# Antibody substitutions against the copper chaperone CopZ

The antibody Fv studied here covers a patch of CopZ from Gracilimonas made of parts of two helices and their adjoining loops. This surface mixes acidic side chains, small hydrophobic ones and exposed backbone. All structures and binding outcomes below come from computer prediction, not measurement.

Target sequence: MKTLTKTILRSDELNCPSCVNNIESNLNSMEGIEKATVKFNSGKIEVDHNPELVTEDDLLAAVQQSGYSATVSPF

Starting design: VH: EVQLVESGGGLVQPGGSLRLSCAASGFKKPKYNMDWVRQAPGKGLEWVADVALHNGAKIYNQRFKGRFTLSVDRSKNTLYLQMNSLRAEDTAVYYCARTVYFSRRFIYWGQGTLVTVSS VL: DIQMTQSPSSLSASVGDRVTITCKASQDISKRLAWYQQKPGKAPKLLIYSASKLKTGVPSRFSGSGSGTDFTLTISSLQPEDFATYYCQQGGSSTLTFGQGTKVEIK

The two are predicted to dock like this:
């Protein structure tokens, strides 16, 4: 049974619908991620993932590969 | 569940060639990496090479300078390691291991296949 | 390549002992370090990722610490099943390297 964790990232750079699609497409294609959802209006990226496969640092690197900076948020 | 099964090991003379296979199953998403890691008898672990499955990008340990090449059959989820110009020092157990796309840690390992290079 | 220097190369210990193994990276790798346990004839098994996080199913007597270049694996009270070889492995660059290994033997 795999363990899932929800991680919230925040970015001030989410200012268009194509930004949302790029981030969601990249993250949702990765093994170890169950679901990633970008909340455009709040700048949140919510990720359900197995933290042993994909860590918070891995998520930050993946968002950076999509062209955006982000930080891990507790909420 | 993810499973990795190596095959193709055996006895080979110095200067010979051998192709190892790693059959993979249980992956749900297209972005992950597969690696070869080897271990000579009584010695430590040595990383050999990595491929990102979704785009075929490869990174090799420079110690093997073109003697070892990776190829992938995506329809069979099988990674190959072609080893040429083999030397006695290449004698090792060769493990197939898997990393997540941006992650450089090995959660899933195969059982290993033994390659012996001897006259 | 990032070189990983692991020490000691081997140690002898008794059941119940506290065991400390260290690993030093040749450059800053943040917390991108993993620890593996390997028993003879078997593939390595991941114990700790991100320097200090225990993989599911790993007993709490194992702990990891460190960031940057200096890392430590601690076994707080050694058990019979812990006699094995331990490896650190850096994930701070596109090329991967392991420490040389530490063999933990029964005294």
């Amino acid at each position: 049974m795999k363990t899932l964790t929800k991680t919230i990232l925040r970015s001030d750079e989410l200012n268009c619908p194509s930004c949302v699609n790029n981030i969601e497409s990249n993250l949702n294609s990765m093994e170890g991620i169950e679901k990633a959802t970008v909340k455009f209006n709040s700048g949140k990226i919510e990720v359900d993932h197995n933290p042993e496969l994909v860590t918070e640092d891995d998520l930050l690197a993946a968002v950076q590969q999509s062209g955006y900076s982000a930080t891990v948020s507790p909420f | 569940e993810v499973q990795l099964v190596e095959s193709g090991g055996g006895l080979v003379q110095p200067g010979g060639s051998l192709r190892l296979s790693c059959a993979a199953s249980g992956f749900k998403k297209p972005k992950y990496n597969m690696d070869w890691v080897r271990q000579a008898p009584g010695k430590g672990l040595e990383w050999v090479a990595d491929v990102a499955l979704h785009n075929g990008a490869k990174i090799y340990n420079q110690r093997f300078k073109g003697r070892f090449t990776l190829s992938v059959d995506r329809s069979k989820n099988t990674l190959y390691l072609q080893m040429n110009s083999l030397r006695a020092e290449d004698t090792a157990v060769y493990y197939c291991a898997r990393t997540v796309y941006f992650s450089r840690r090995f959660i899933y390992w195969g059982q290993g296949t033994l390659v012996t290079v001897s006259s | 390549d990032i070189q990983m220097t692991q020490s000691p190369s081997s140690l002898s210990a008794s059941v119940g002992d506290r065991v400390t193994i260290t690993c030093k990276a040749s450059q800053d790798i943040s917390k991108r370090l993993a620890w593996y346990q390997q028993k003879p004839g078997k593939a390595p098994k991941l114990l700790i990722y991100s320097a200090s996080k225990l993989k599911t199913g790993v007993p709490s007597r194992f702990s990891g610490s460190g960031s940057g270049t200096d890392f430590t694996l601690t076994i707080s009270s050694l058990q019979p099943e812990d006699f094995a070889t331990y490896y650190c492995q850096q994930g701070g660059s596109s090329t991967l390297t392991f420490g040389q290994g530490t063999k933990v033997e029964i005294k």

Numbering is sequential along each chain. Binder residues carry the prefix VH or VL, and unprefixed residues belong to the target. Each variant is built from and compared with the incumbent, the best design so far.

## 1. VL R32M

Is VL R32M worth synthesizing for tighter binding? Probably not; predicted binding looks unchanged, and the starting design stays.

In CDR-L1, arginine and methionine alike only graze D57. A nearby contact between VL K55 and E52 disappears. The positive charge apparently contributes little in this pose.

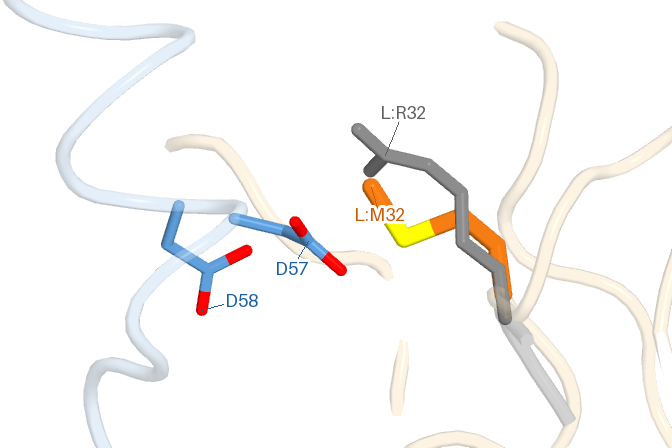
VL R32M beside target D57 and D58, with the old side chain gray, the new one orange and target residues blue. Dashes in these pictures mark polar contacts in a single prediction; a bond that most other predictions lack is treated as absent in the text.

## 2. VH Y101V

Does VH Y101V hold the target more tightly? Seemingly not; its predicted grip is similar, so it is not kept.

The CDR-H3 tyrosine hydrogen-bonds to Q65, while valine makes no lasting contact. That bond seems dispensable, perhaps because water can replace it.

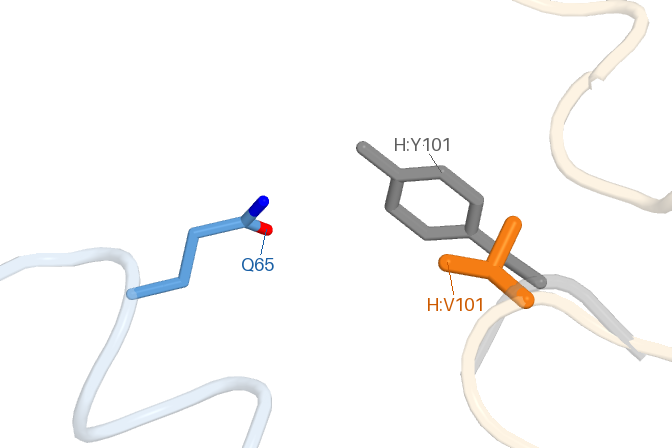
VH Y101V with target Q65.

## 3. VH F27L/K31R/R105K

Does VH F27L/K31R/R105K bind more tightly or more loosely than the incumbent? Neither; it is predicted to bind about as well and is set aside.

VH 27 skims E31 either way. In CDR-H1, VH R31 keeps the lysine's backbone bonds to S29 and E31, bonds to the N26 backbone and reaches Q65. In CDR-H3, VH K105 preserves the D58 salt bridge and the bonds to the E52 and L53 backbone. Exchanging one long, positive side chain for another appears tolerable at both sites.

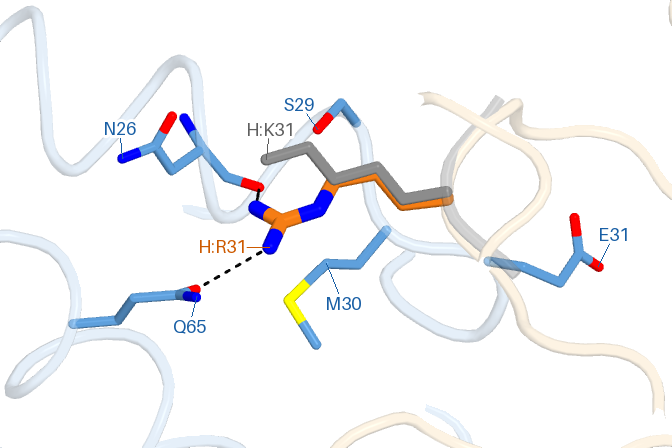
VH K31R with target N26, S29, M30, E31 and Q65.

## 4. VH S103Y

Would VH S103Y be worth making for tighter binding? Likely yes; it is predicted to bind better and becomes the incumbent.

The CDR-H3 serine hardly reaches L53 and D58. Tyrosine lies against D57, D58 and A61, and its backbone hydrogen-bonds to D58. This lone substitution probably helps by covering helix surface that serine leaves open.

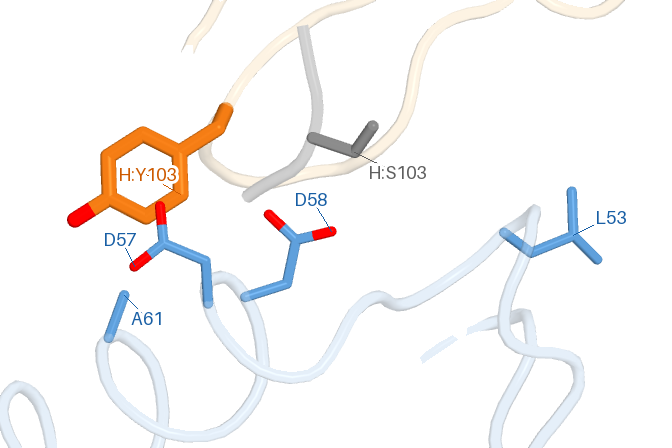
VH S103Y with target L53, D57, D58 and A61.

## 5. VH F102T and VL R32Y

Does VH F102T with VL R32Y grip more firmly? Apparently not; modelled binding is similar, and the incumbent stands.

The CDR-H3 phenylalanine covers M30, A61, A62 and Q65, whereas threonine meets only A61. VL R32, which forms a salt bridge with D57 in this incumbent, gives way to a tyrosine that touches and hydrogen-bonds to it. Meanwhile VL K31 pairs with D57 and VH Y101 reaches M30, so neighbors may be compensating.

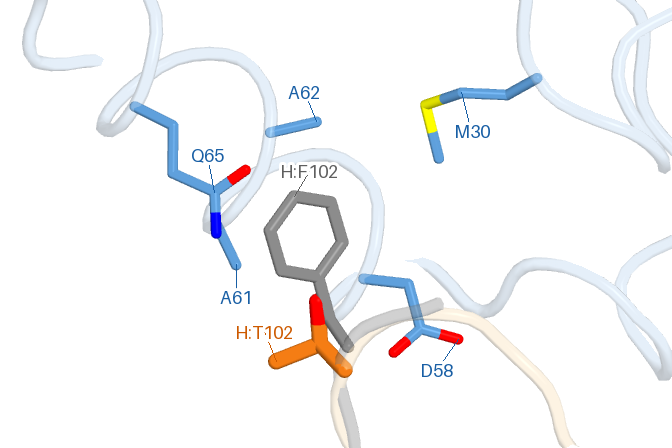
VH F102T with target M30, D58, A61, A62 and Q65.

## 6. VH Y32F/Y103R and VL Y49F

Is binding tighter or looser with VH Y32F/Y103R and VL Y49F? Tighter, by prediction, and all three substitutions are carried forward.

Two rings lose their hydroxyls but keep their contacts: VH F32 rests on E31, and the framework residue VL F49 on E52 and T55, adding P51. VH R103 gives up the A61 contact and the backbone bond to D58, but forms a salt bridge with D57. Either the new charge pair or the less polar rings could explain the gain.

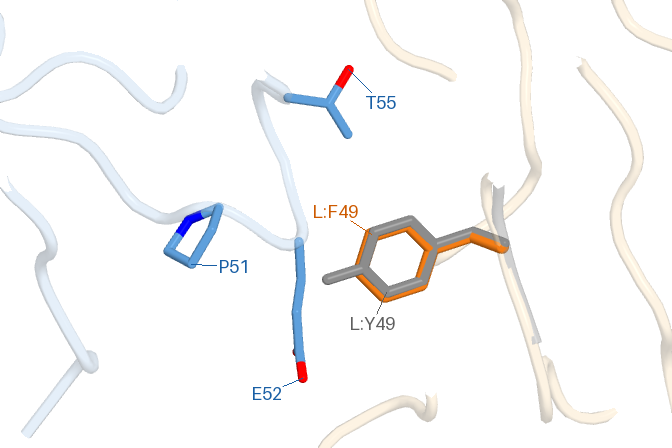
VL Y49F with target P51, E52 and T55.

## 7. VH V100P/R103Y

Does VH V100P/R103Y merit synthesis as a tighter binder? Very likely; predicted binding is far better, making it the new incumbent.

Proline only brushes L53 and D58, where valine rested on L53. The restored tyrosine trades arginine's packing and D57 salt bridge for a backbone bond to D58. VH K31 gains a bond to Q65 as VH Y101 loses one. These contacts do not explain so large a gain. Proline may stiffen CDR-H3 in a favorable shape, but it is not tested alone.

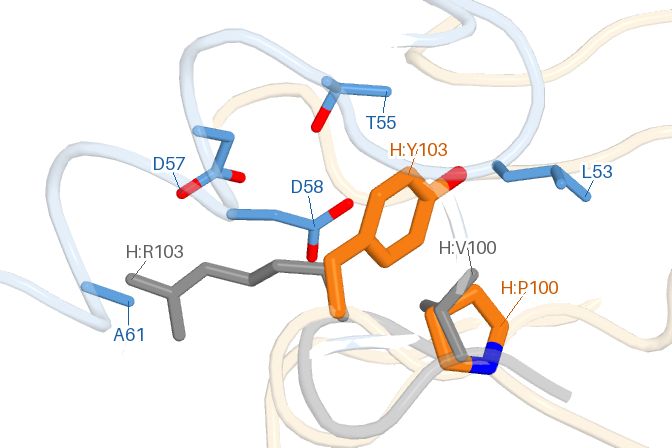
VH V100P/R103Y with target L53, T55, D57, D58 and A61.

## 8. VH I107H

Does VH I107H hold on more tightly? Seemingly not; its predicted grip loosens sharply, and it is discarded.

The CDR-H3 isoleucine sits against L53. Histidine still touches L53 and adds a hydrogen bond to E52, but the bond from VH K31 to Q65 and the salt bridge from VL R32 to D57 vanish. A polar ring probably suits the leucine less well and may shift the wider interface.

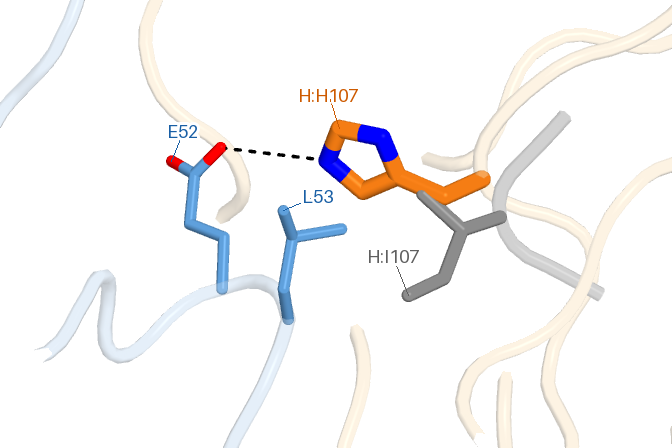
VH I107H with target E52 and L53.

## 9. VH Y103H/R105G

Which binds more tightly, VH Y103H/R105G or the incumbent? The incumbent, by a wide predicted margin, so it stays.

The variant has no reliable modelled pose, leaving its contacts unknown. Glycine cannot reproduce the bonds from VH R105 to D58 and the E52 and L53 backbone. That is a plausible cause, although the histidine may contribute.

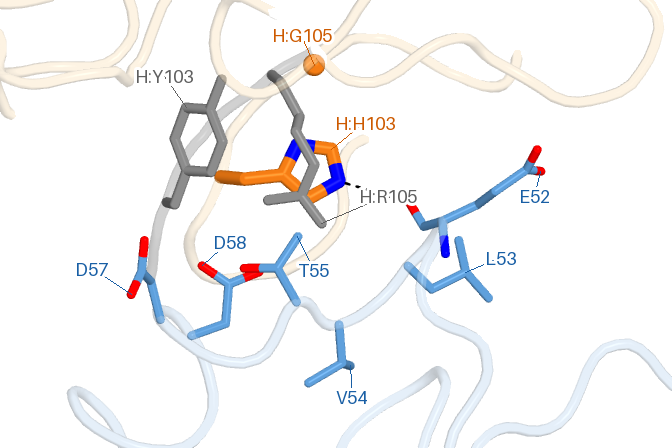
VH Y103H/R105G with target E52, L53, V54, T55, D57 and D58.

## 10. VH K29I and VL R32Y

Is VH K29I with VL R32Y worth synthesizing for a stronger hold? No; it is predicted to bind far worse and is dropped.

The CDR-H1 lysine hydrogen-bonds to the backbone of N28 and I33, which isoleucine's side chain cannot do. Backbone bonds from VH 28, 29 and 31 to E31 also disappear. VL Y32 loses the D57 salt bridge, but VL K31 supplies one. The disruption in CDR-H1 looks the likelier cause.

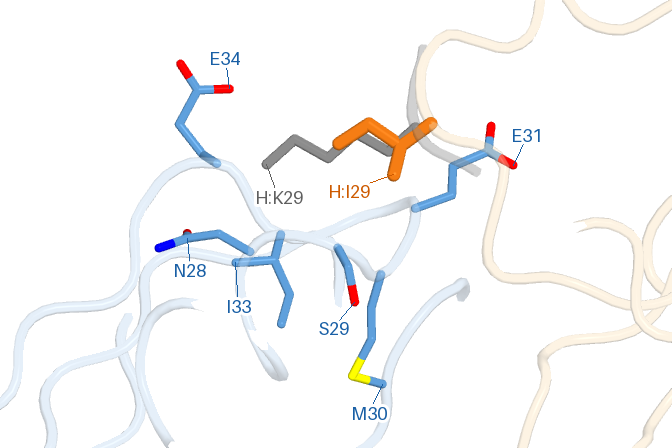
VH K29I with target N28, S29, M30, E31, I33 and E34.

## 11. VH K29I/F102I and VL F49Y

Does VH K29I/F102I with VL F49Y cling more tightly? Seemingly not; computed binding is much weaker, and the incumbent remains.

No trustworthy pose emerges. The variant removes both the amine of VH K29 and the ring of VH F102, while restoring a hydroxyl near E52 and T55. The result fits a need for the lysine without isolating it.

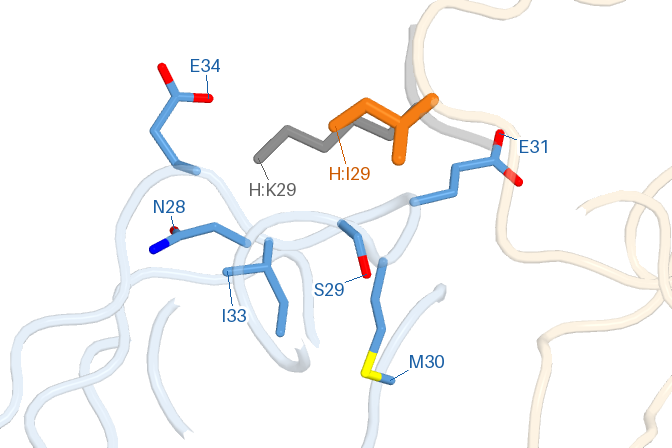
VH K29I with target N28, S29, M30, E31, I33 and E34.

## 12. VH F102Y/R105L

Does VH F102Y/R105L tighten or loosen binding? It loosens it greatly in the prediction, and neither substitution is kept.

The pose is too uncertain to read. Leucine offers D58 no charge and the target backbone no side-chain hydrogen bonds. Tyrosine adds a hydroxyl to a ring that sits on M30, A61 and A62. Either could be costly.

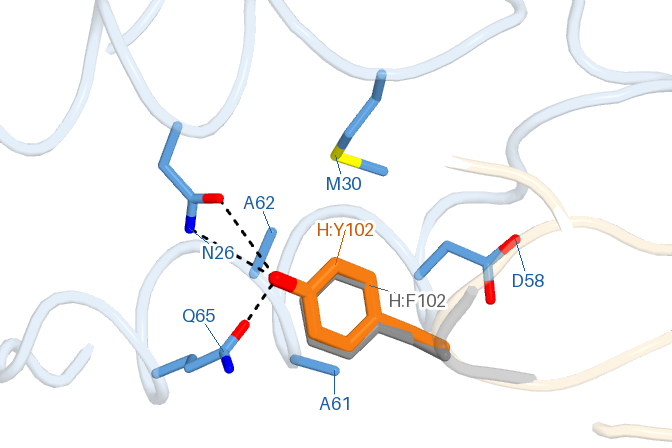
VH F102Y with target N26, M30, D58, A61, A62 and Q65.

## 13. VH F102M and VL F49L/L54V

Should VH F102M with VL F49L/L54V be made in pursuit of tighter binding? No; it is expected to bind worse, so the incumbent holds.

Methionine keeps D58, A61 and A62 but lets go of M30 and Q65, which VH Y101 picks up. VL L49 retains E52 and loses T55, while VL 54 in CDR-L2 stays marginal. Replacing two rings with aliphatic side chains may leave a poorer fit.

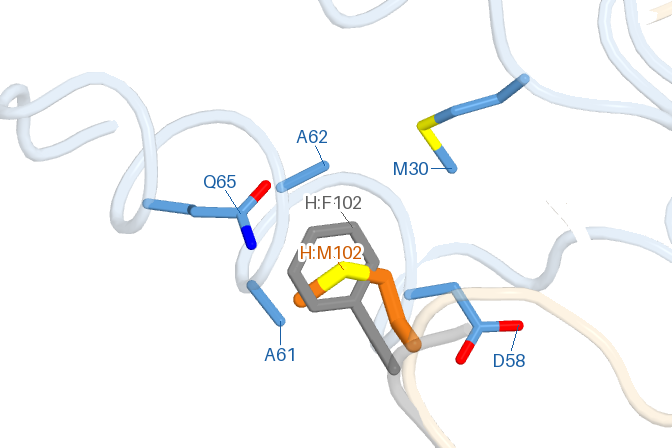
VH F102M with target M30, D58, A61, A62 and Q65.

## 14. VH F102M/Y103E/R105P

Is the grip of VH F102M/Y103E/R105P any firmer? Apparently not; it is predicted to be far looser, and the variant is rejected.

No dependable pose is found. Glutamate would bring negative charge toward D57 and D58 just as proline removes the arginine that pairs with D58. Repulsion is plausible, as are a distorted loop and lost packing at VH 102.

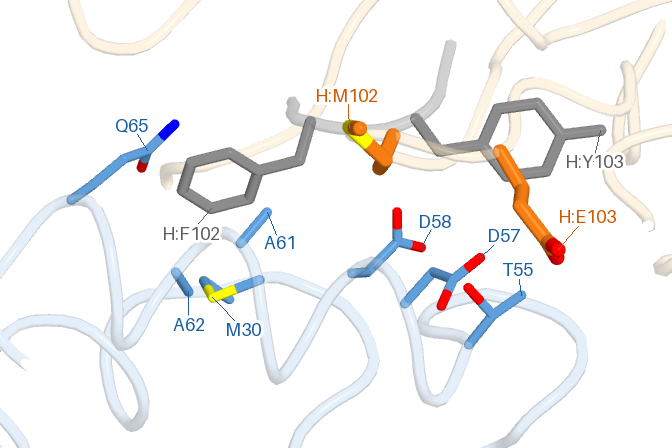
VH F102M/Y103E with target M30, T55, D57, D58, A61, A62 and Q65.

## 15. VH F27Q/F102W and VL T56S

Does VH F27Q/F102W with VL T56S bind more tightly or more loosely? Much more loosely, according to the prediction, so it goes no further.

Tryptophan keeps most of phenylalanine's contacts but loses D58. VH Q27 makes no stable contact, and the backbone bonds from VH K28 and VH K29 to E31 break, suggesting an unsettled CDR-H1. In CDR-L2, VL S56 keeps the backbone bond to E52 but lacks threonine's side-chain bond. The blame cannot be apportioned.

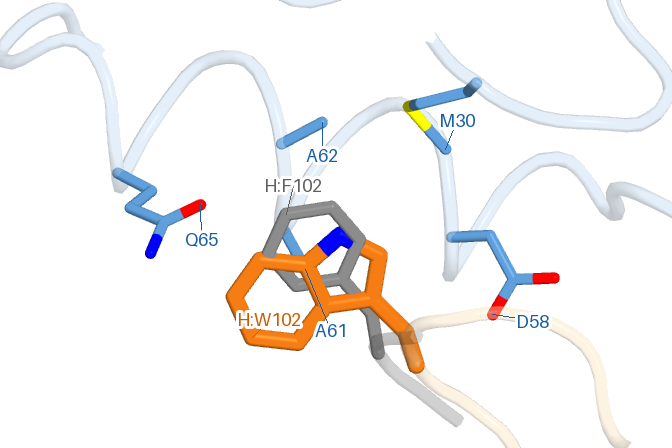
VH F102W with target M30, D58, A61, A62 and Q65.

## 16. VH F102W and VL F49Y

Is VH F102W with VL F49Y a good synthesis candidate for tighter binding? No; modelled binding is far worse, and the incumbent is retained.

Tryptophan again misses D58, and VH K31 loses its bond to Q65. VL Y49 touches E52 and T55 just as phenylalanine does. These modest changes hardly explain the drop. The larger ring may fit poorly, or the hydroxyl may be unwelcome.

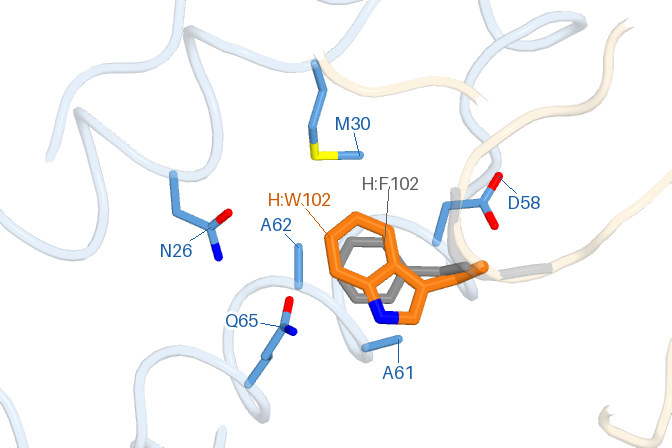
VH F102W with target N26, M30, D58, A61, A62 and Q65.

## 17. VH F27Y/P30G and VL S50T

Does VH F27Y/P30G with VL S50T hold on more tightly? Seemingly not; its predicted grip loosens, and the incumbent stays.

The replaced residues only graze E31, S29 and T55 respectively, and their successors do no more. Yet VH K31 loses its backbone bond to E31. Glycine may make CDR-H1 too flexible, though its effect is not isolated.

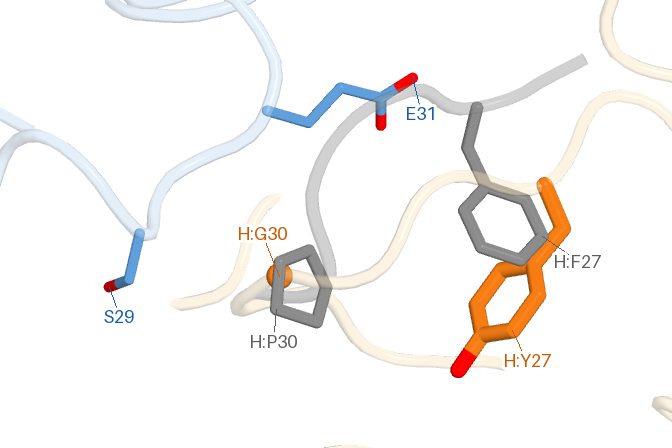
VH F27Y/P30G with target S29 and E31.

## What CopZ wants from a binder

The best design is variant 7, which carries VH Y32F/V100P/S103Y and VL Y49F. It has a confidently modelled interface and is predicted to bind far better than the start.

Its sequence: VH: EVQLVESGGGLVQPGGSLRLSCAASGFKKPKFNMDWVRQAPGKGLEWVADVALHNGAKIYNQRFKGRFTLSVDRSKNTLYLQMNSLRAEDTAVYYCARTPYFYRRFIYWGQGTLVTVSS VL: DIQMTQSPSSLSASVGDRVTITCKASQDISKRLAWYQQKPGKAPKLLIFSASKLKTGVPSRFSGSGSGTDFTLTISSLQPEDFATYYCQQGGSSTLTFGQGTKVEIK

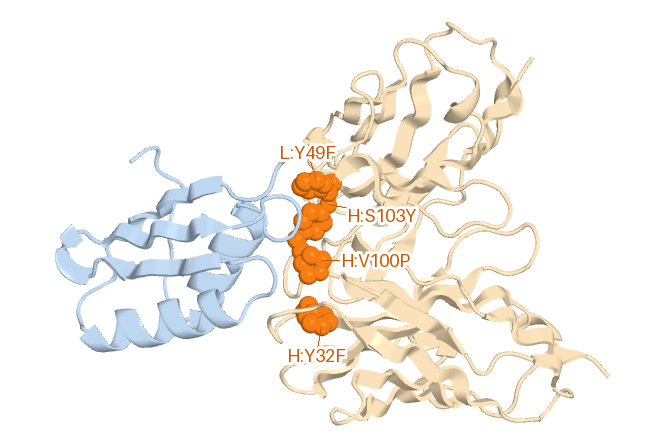
The whole final complex, with the target pale blue, the binder pale orange and side chains that differ from the start as orange spheres.

The predictions favor long, positive side chains that reach the target's backbone: lysine at VH 29 for N28 and I33, and arginine or lysine at VH 105 for E52 and L53, with a salt bridge to D58. VH 31 accepts either residue, its backbone bonding to S29 and E31.

Around these, they favor hydrophobic packing, with isoleucine at VH 107 against L53, phenylalanine at VH 102 over M30, A61 and A62, and phenylalanine at VL 49 against E52 and T55. The case for VH F102 is qualified, since an earlier incumbent tolerates threonine alongside VL R32Y. Tyrosine beats serine at VH 103, and the largest predicted gain pairs it with proline at VH 100.

The predictions argue most directly against histidine at VH 107. On evidence from combined substitutions, they also discourage removing the charge at VH 29 or VH 105, enlarging VH 102, placing an acid near D57 and D58, and disturbing the backbone bonds between CDR-H1 and E31.